# Mutational analysis of a minibinder against a folate-pathway pyrophosphokinase

The site posed a problem of mixed chemistry: a binder had to cover exposed nonpolar side chains while accommodating the acidic and basic groups beside them. This surface, formed largely from loops and a helix, belonged to 2-amino-4-hydroxy-6-hydroxymethyldihydropteridine pyrophosphokinase from Desulfovibrionales. All structures were modeled, and every effect on binding is a prediction drawn from them, not a measurement.

Target sequence: MTQPGITRAFISLGSNLGDLEGNLGQARENLNDLHEARLGPCSPVYFTEPQDVRNQPWFANQVVALDCGPIWTARELLRTLLEIEDRMGRVREQDKGPRIIDLDLLLFGSRQHDSPELTLPHPRLHERAFVLVPLQDIAPDLVFPDGTSLSKALARLSFQVQGRDIFQ

Starting binder sequence: GLSYEERARRFMRDLVASLRLYRRARRSGDPEAFNPRQYAEYVGDMLRGYALRVSEREIEDARRRLEAEESAAAIIAFFRDIVERQR

Backbone model:
């Protein structure tokens, strides 16, 4: 039985509390330190204004690739991302309140999952310019498991980019 | 260029990290998890990557212990013994 080789995952990093770019940097270090996983391309950092709760700080968002060895599964990576969030002191006083760090698993190779514990591709990635814009920076030719190209997914959204600011 | 001591140390660190991932995935019923044979062979490749010896008989023994669901401590001790015999 042949083992799968390296699987490229894509992870969305977000922060709107404290030292935003420092928090993203710490998350990248934690990801690169994982057993049999190596950080690949990282997008520029983008900034977005939160829409749901007025007067929250701007979000800093980044998408990174993580190249995972065959010991990894999508579920184990998701579990590990939750552990990194907890270790970094994630606080959820309100459902949409400020966060030191959010780590969202967007894709794990071409895997598809549809369970309460894990949905891949991430269920809202196609709705989010702050995911798709940085994803285009590092994977412009990406085709999602359903056959949709990244460029087509972006064309379906209404958004504006001004420098590193994303408005949706 | 790494010494035996450093190669053994790095192997044991990597073994512990991978065993945690393997056992957690198995206990949750993850269909993508390694089975005992796959994990035993994965550890065998890890040993060889550190220029540490392991026999096919030892890998088959590891598989049987994993299939029998021996404790993490027992699995770690089994591989530690394999490494320490090579000092």
């Amino acid at each position: 039985m042949t083992q799968p080789g390296i699987t490229r995952a894509f992870i969305s990093l977000g922060s709107n509390l404290g030292d935003l770019e420092g928090n993203l940097g710490q998350a990248r270090e934690n990801l690169n330190d994982l057993h049999e996983a190596r950080l690949g391309p990282c997008s520029p950092v983008y900034f977005t204004e939160p829409q749901d709760v007025r007067n929250q700080p701007w979000f800093a968002n980044q998408v990174v690739a993580l190249d995972c060895g065959p010991i990894w599964t999508a579920r184990e990576l998701l579990r590990t991302l939750l552990e990194i969030e907890d270790r970094m002191g994630r606080v959820r006083e309100q459902d949409k309140g400020p966060r030191i760090i959010d780590l969202d698993l967007l894709l794990f190779g071409s895997r598809q999952h549809d369970s309460p514990e894990l949905t891949l591709p991430h269920p809202r990635l196609h709705e989010r310019a702050f995911v798709l814009v940085p994803l285009q920076d590092i994977a412009p030719d990406l085709v999602f498991p359903d056959g949709t190209s990244l460029s087509k997914a972006l064309a379906r959204l209404s958004f504006q980019v001004q420098g590193r600011d994303i408005f949706q | 260029g790494l010494s035996y001591e450093e190669r053994a140390r790095r192997f044991m660190r990597d073994l512990v990290a991978s065993l945690r991932l393997y056992r957690r995935a198995r206990r949750s019923g993850d269909p993508e998890a390694f089975n005992p044979r796959q994990y035993a062979e994965y550890v065998g490749d890890m040993l060889r990557g550190y220029a540490l010896r392991v026999s096919e008989r030892e890998i088959e023994d590891a598989r049987r212990r994993l299939e029998a669901e021996e404790s993490a401590a027992a699995i770690i001790a089994f591989f530690r013994d394999i490494v320490e015999r090579q000092r």

On the target, Pro70, Ile71 and Trp72 formed a nonpolar patch, with His35 nearby and a polar region comprising Thr73, Arg75, Glu76, Arg79, Glu83, Arg111 and His113. The 87-residue binder approached with its first two helices and the loop between them. Each mutant was compared with the parent, meaning the best design up to that point. All mutations were in the binder.

## 1. E32Q/F34L

In the binder's loop, Glu32 formed a salt bridge with target Arg111, hydrogen-bonded to His113 and the Ala74 backbone, and rested against Thr73. Binder Phe34 covered target Pro70 and Ile71. Replacing them with glutamine and leucine was expected to reduce affinity, and the starting design remained the parent.

Gln32 kept the backbone hydrogen bond and lay against Thr73 and Arg111, but lost the salt bridge and the bond to His113. Leu34 reached only Ile71. Elsewhere, binder Ser18 gained contact with target Ile71, and binder Ala25 lost its hold on target Glu76. A neutral amide cannot pair with arginine as a carboxylate does, which plausibly contributed, although this mutant did not separate the two mutations.

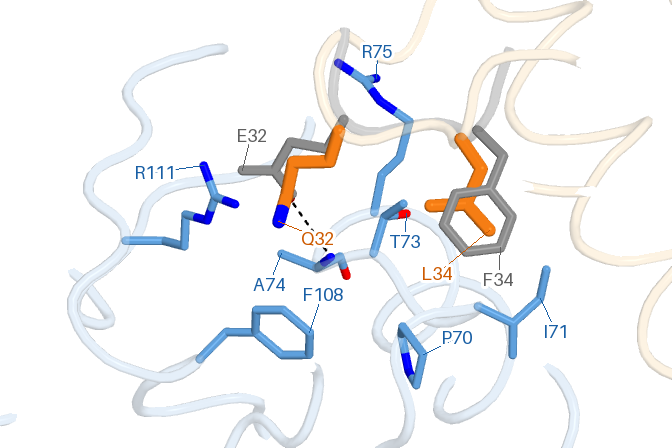
E32Q/F34L near target Pro70, Ile71, Thr73, Ala74 and Arg111, with old side chains in gray, new ones in orange and target residues in blue. Throughout, dashed lines are the polar contacts of just the one model drawn; the discussion ignores those that don't recur across predictions.

## 2. R24S

Binder Arg24, in helix 1, formed salt bridges with target Glu76 and Glu83 and lay against Arg79 despite their like charges. The serine mutant was far inferior by the score and was discarded.

No reliable binding pose emerged. Serine has neither the reach nor the charge to span the glutamates, suggesting that arginine anchored this part of the interface and that its attractions outweighed any repulsion from Arg79.

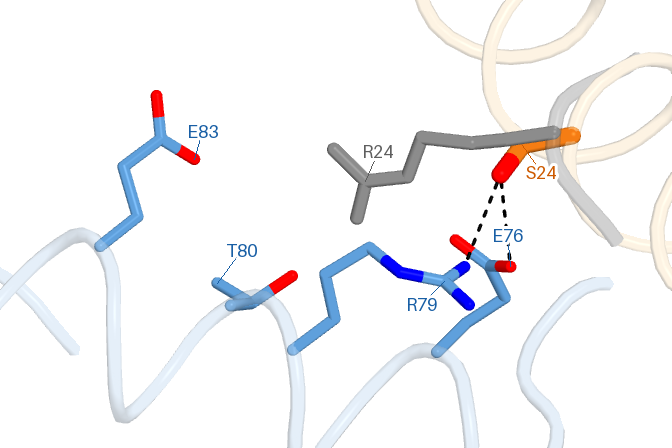
R24S with target Glu76, Arg79, Thr80 and Glu83.

## 3. Q38Y

Binder Gln38, in helix 2, had no persistent contact with the target. Tyrosine in its place left predicted affinity essentially unchanged and was not adopted.

The ring reached Gln3 near the target's N-terminus, while the backbone hydrogen bond from binder Ala25 to target Glu76 disappeared. Chain ends are often mobile, so the added contact may have been worth little.

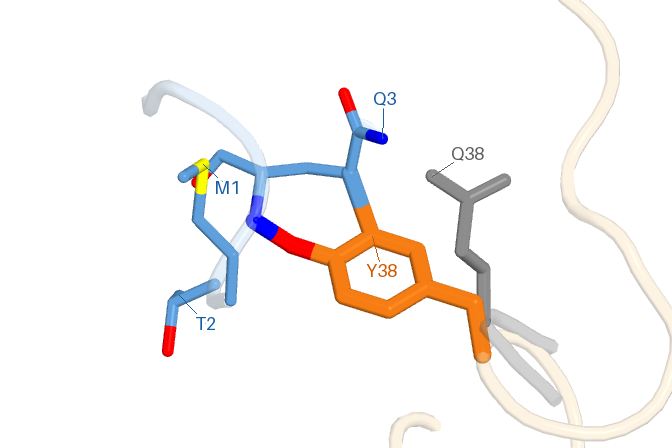
Q38Y beside target Met1, Thr2 and Gln3.

## 4. L21Y

Binder Leu21, in helix 1, nestled against target Ile71 and Trp72. Exchanging it for tyrosine was expected to reduce affinity sharply, so leucine stayed.

Tyr21 still touched Trp72, but left Ile71 and met His35 and Glu76 instead. The long, rigid ring probably could not occupy the space that suited a branched aliphatic side chain, and its new polar neighbors apparently offered no compensation.

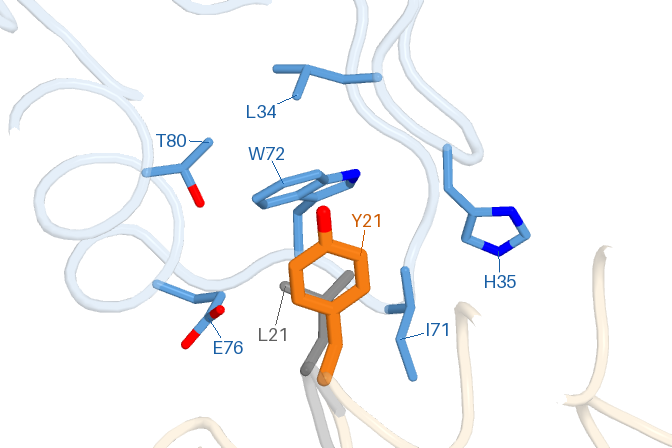
L21Y among target His35, Ile71, Trp72 and Glu76.

## 5. E32D/F34P

This mutant shortened binder Glu32, the partner of target Thr73, Ala74, Arg111 and His113, and put proline in place of Phe34, which lay over target Pro70 and Ile71. By the score it was greatly inferior to the parent, and neither mutation was kept.

Asp32 preserved the Arg111 salt bridge and the Thr73 contact but lost the hydrogen bonds to Ala74 and His113. Pro34 only grazed the nonpolar patch. Shorter reach, lost hydrophobic coverage and proline's constraint on the loop backbone could each have contributed.

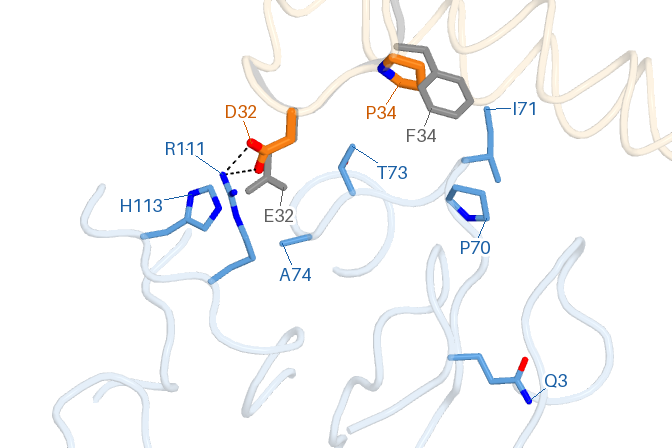
E32D/F34P with target Pro70, Ile71, Thr73, Ala74, Arg111 and His113.

## 6. E84R

Binder Glu84 lay in helix 4 and did not engage the target. Reversing its charge with arginine was expected to enhance affinity, and this mutant became the parent.

Arg84 made no lasting target contact either, and the backbone hydrogen bond between binder Ala25 and target Glu76 was lost. The contacts did not explain the gain. An effect on the binder's own helices or on long-range electrostatics was possible but unproven.

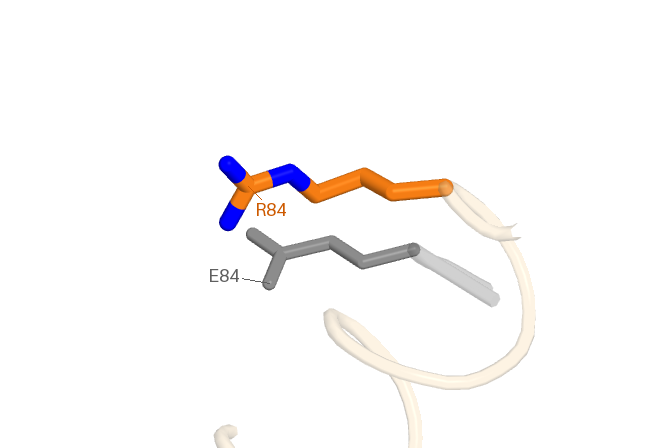
E84R, with no target residue close enough to be drawn.

## 7. D30S/E32D

In the parent's loop, Asp30 hydrogen-bonded to target Thr73 and lay against Arg75, while Glu32 engaged Thr73, Arg111 and His113. The serine and aspartate combination proved inferior by the score and was set aside.

Ser30 still touched Thr73, but without the hydrogen bond or the Arg75 contact. Asp32 again kept the Arg111 salt bridge and missed His113, and binder Ala25 no longer rested on target Glu76. Retaining that salt bridge was thus insufficient. The loop seemed to need its wider polar network, though the cost could not be assigned to either mutation alone.

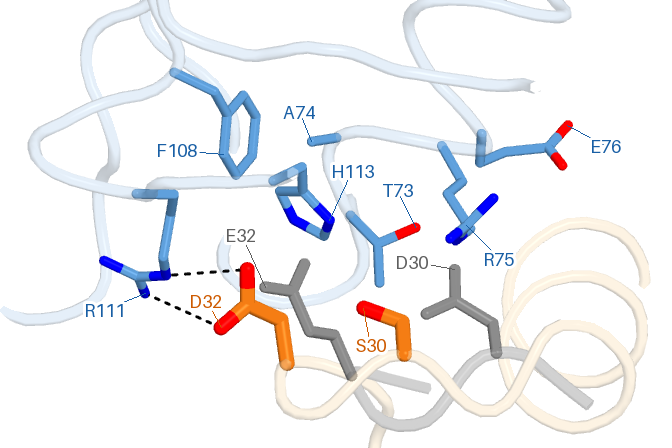
D30S/E32D facing target Thr73, Arg75, Arg111 and His113.

## 8. L21F

Phenylalanine replaced binder Leu21, which sat against target Ile71 and Trp72. A large reduction in affinity was predicted, and the parent was retained.

Phe21 kept both contacts and added Glu76, but binder Asp14 and Ser18 lost touch with target His35. The ring may have pushed helix 1 out of position. Because phenylalanine and tyrosine both fared badly, size and shape were a likelier cause than the tyrosine hydroxyl.

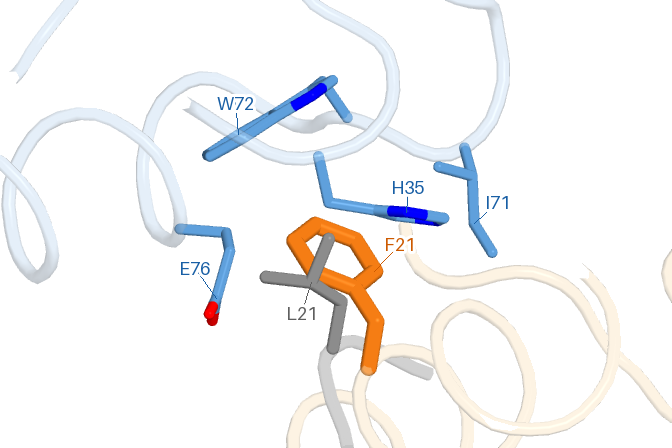
L21F with target His35, Ile71, Trp72 and Glu76.

## 9. Y42N

From helix 2, binder Tyr42 hydrogen-bonded to target His35 and covered Pro70 and Ile71. With asparagine there, the design was markedly inferior by the score and was dropped.

The complex could not be modeled with confidence. Asparagine can form hydrogen bonds, but it was probably too short to reach His35 and too polar to replace the ring on the nonpolar patch.

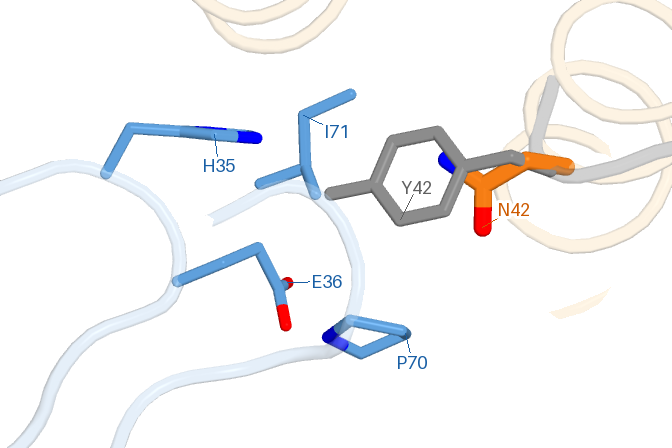
Y42N, laid onto the earlier design's pose, near target His35, Glu36, Pro70 and Ile71.

## 10. D61A/I76R

Neither binder Asp61, in helix 3, nor binder Ile76, in helix 4, had a stable target contact. Changing them to alanine and arginine was expected to enhance affinity. Both mutations joined E84R in the new parent.

The new residues also stayed clear of the target, so direct contacts offered no explanation. Alanine favors helices more than aspartate does, and the pair made the binder more positive, but neither mechanism was established and neither mutation was tested alone.

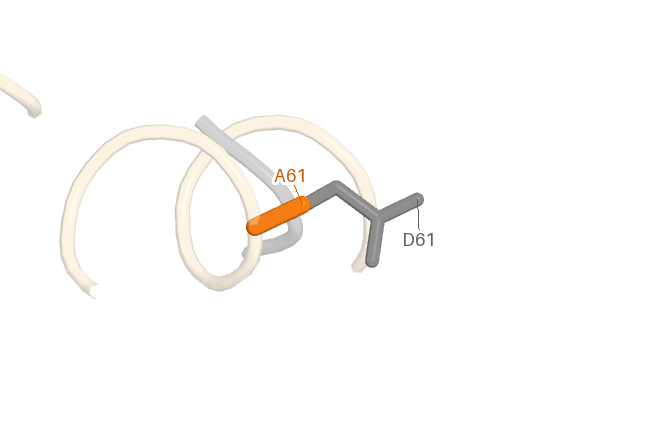
D61A, with no target residue near enough to be shown.

## 11. F34L

Binder Phe34, the loop residue over target Pro70 and Ile71, was changed to leucine on its own. The mutant was about equal to the parent by the score and did not replace it.

Leu34 touched only Ile71, which binder Ser18 now also contacted. A salt bridge that the parent made between binder Arg20 and target Glu83 was absent. A smaller hydrophobic side chain apparently sufficed at position 34, which pointed to E32Q as the likelier liability in mutant 1, although the parents differed.

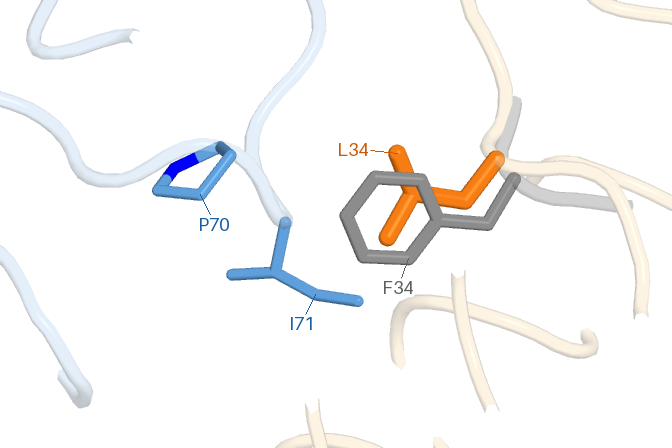
F34L against target Pro70 and Ile71.

## 12. F34L/G49S

Here the change from Phe34 to leucine, over target Pro70 and Ile71, was combined with serine at binder Gly49, a helix 2 position without steady target contact. No appreciable change in affinity was expected, and the parent stood.

In this model Leu34 reached both Pro70 and Ile71, and binder Ser18 again met Ile71. Ser49 did not engage the target. The outcome was similar whether or not leucine touched Pro70, suggesting that this particular contact mattered little.

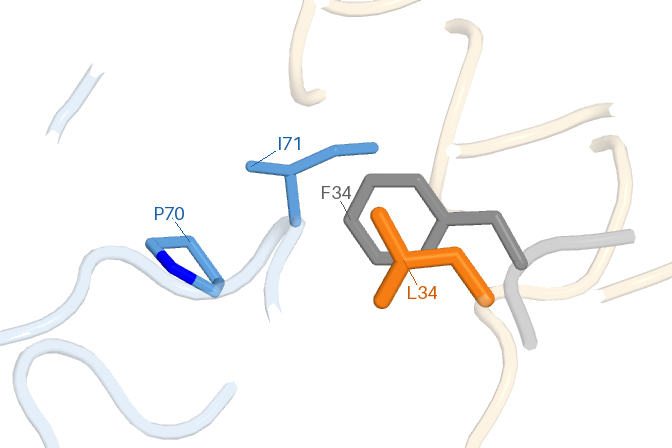
F34L beside target Pro70 and Ile71.

## 13. F34L/Q38E

Leucine again replaced binder Phe34 at the Pro70 and Ile71 patch, while binder Gln38, which had no regular target partner, became glutamate. The score placed this mutant level with the parent, and it was not carried forward.

Leu34 and Ser18 both contacted target Ile71, and Glu38 found no partner. Position 38 had now accepted both an aromatic and an acidic residue, consistent with a peripheral location.

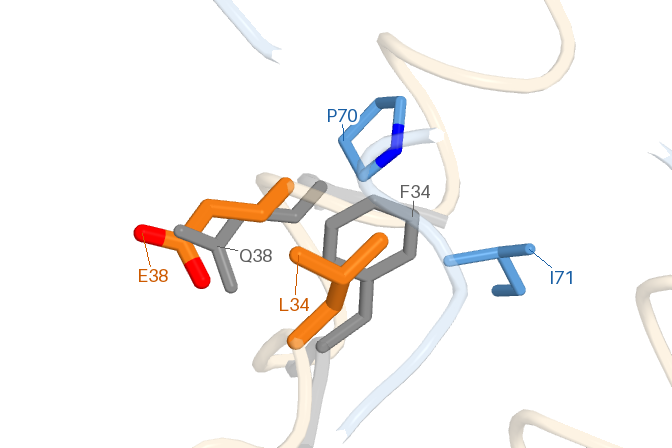
F34L/Q38E with target Pro70 and Ile71.

## 14. D45A/R57E

Binder Asp45, in helix 2, and Arg57, in helix 3, both lacked sustained contact with the target. Their replacement by alanine and glutamate had little effect on predicted affinity, so the parent was unchanged.

Neither new residue engaged the target. These positions were probably tolerant of changes in charge, although opposing effects could have canceled.

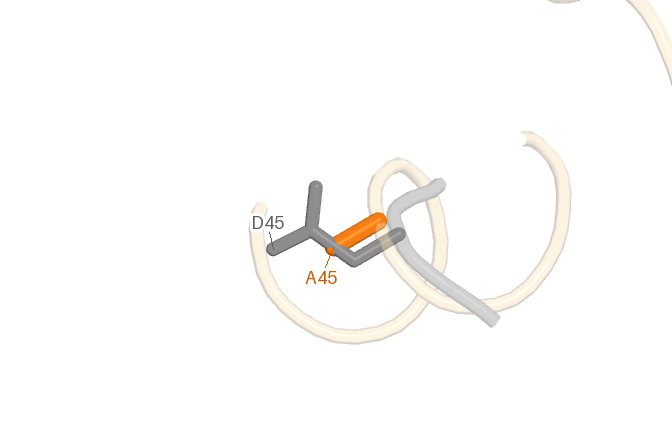
D45A, with no target residue within drawing range.

## 15. F34L/D45A

This mutant paired leucine at binder Phe34, which covered target Pro70 and Ile71, with alanine at the noncontacting binder Asp45. It was comparable to the parent by the score and was not retained.

Leu34 lay on Ile71, binder Ser18 joined it there, and Ala45 made no steady contact. Removing an acidic residue brought no evident benefit, arguing against a simple rule that any more positive binder would do better.

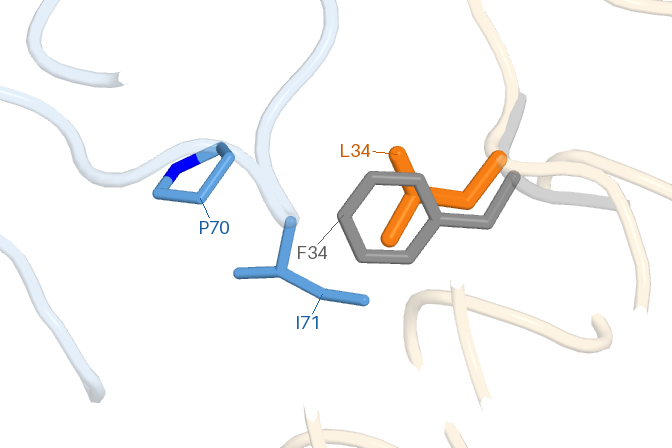
F34L next to target Pro70 and Ile71.

## Final design and requirements of the site

The best design overall was mutant 10, which carried D61A/I76R/E84R. It was far superior to the starting design by the score, and its interface was modeled with confidence.

Final binder sequence: GLSYEERARRFMRDLVASLRLYRRARRSGDPEAFNPRQYAEYVGDMLRGYALRVSEREIEAARRRLEAEESAAAIRAFFRDIVRRQR

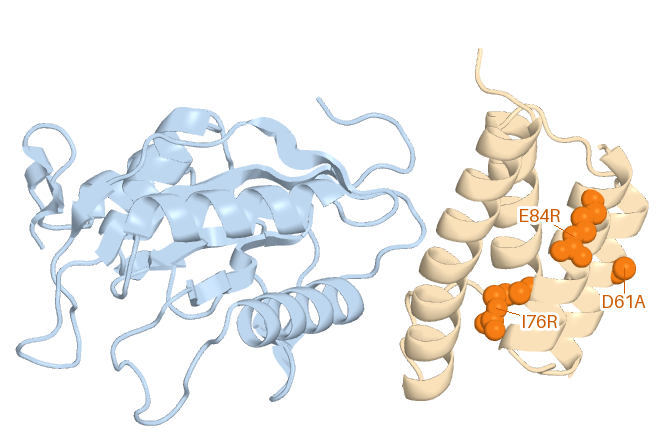
The final complex, with the target in pale blue, the binder in pale orange and side chains that differ from the start as orange spheres.

All the retained mutations lay away from the interface, and their predicted benefit remained unexplained by contacts. Such positions were worth exploring, but no substitution of a contacting residue produced a gain.

At the target's nonpolar patch, the predictions favored a compact aliphatic residue, binder Leu21, against Ile71 and Trp72. They also favored Tyr42, whose ring covered target Pro70 and Ile71 while it hydrogen-bonded to His35. Position 34 accepted either phenylalanine or leucine. Binder Tyr39 on Ile71, and Asp14, Ala17 and Ser18 around His35, added to this surface but were not varied.

In the polar region, the predictions favored a long basic side chain, binder Arg24, bridging target Glu76 and Glu83, with the untested Arg20 also pairing with Glu83. The loop did best with Asp30 on target Thr73 and Arg75, and with Glu32 reaching both Arg111 and His113, although this evidence came from double mutants. The models argued against aromatic rings at position 21, small polar residues at 24 or 42, and combinations that shortened or neutralized the loop's acids or placed proline at 34.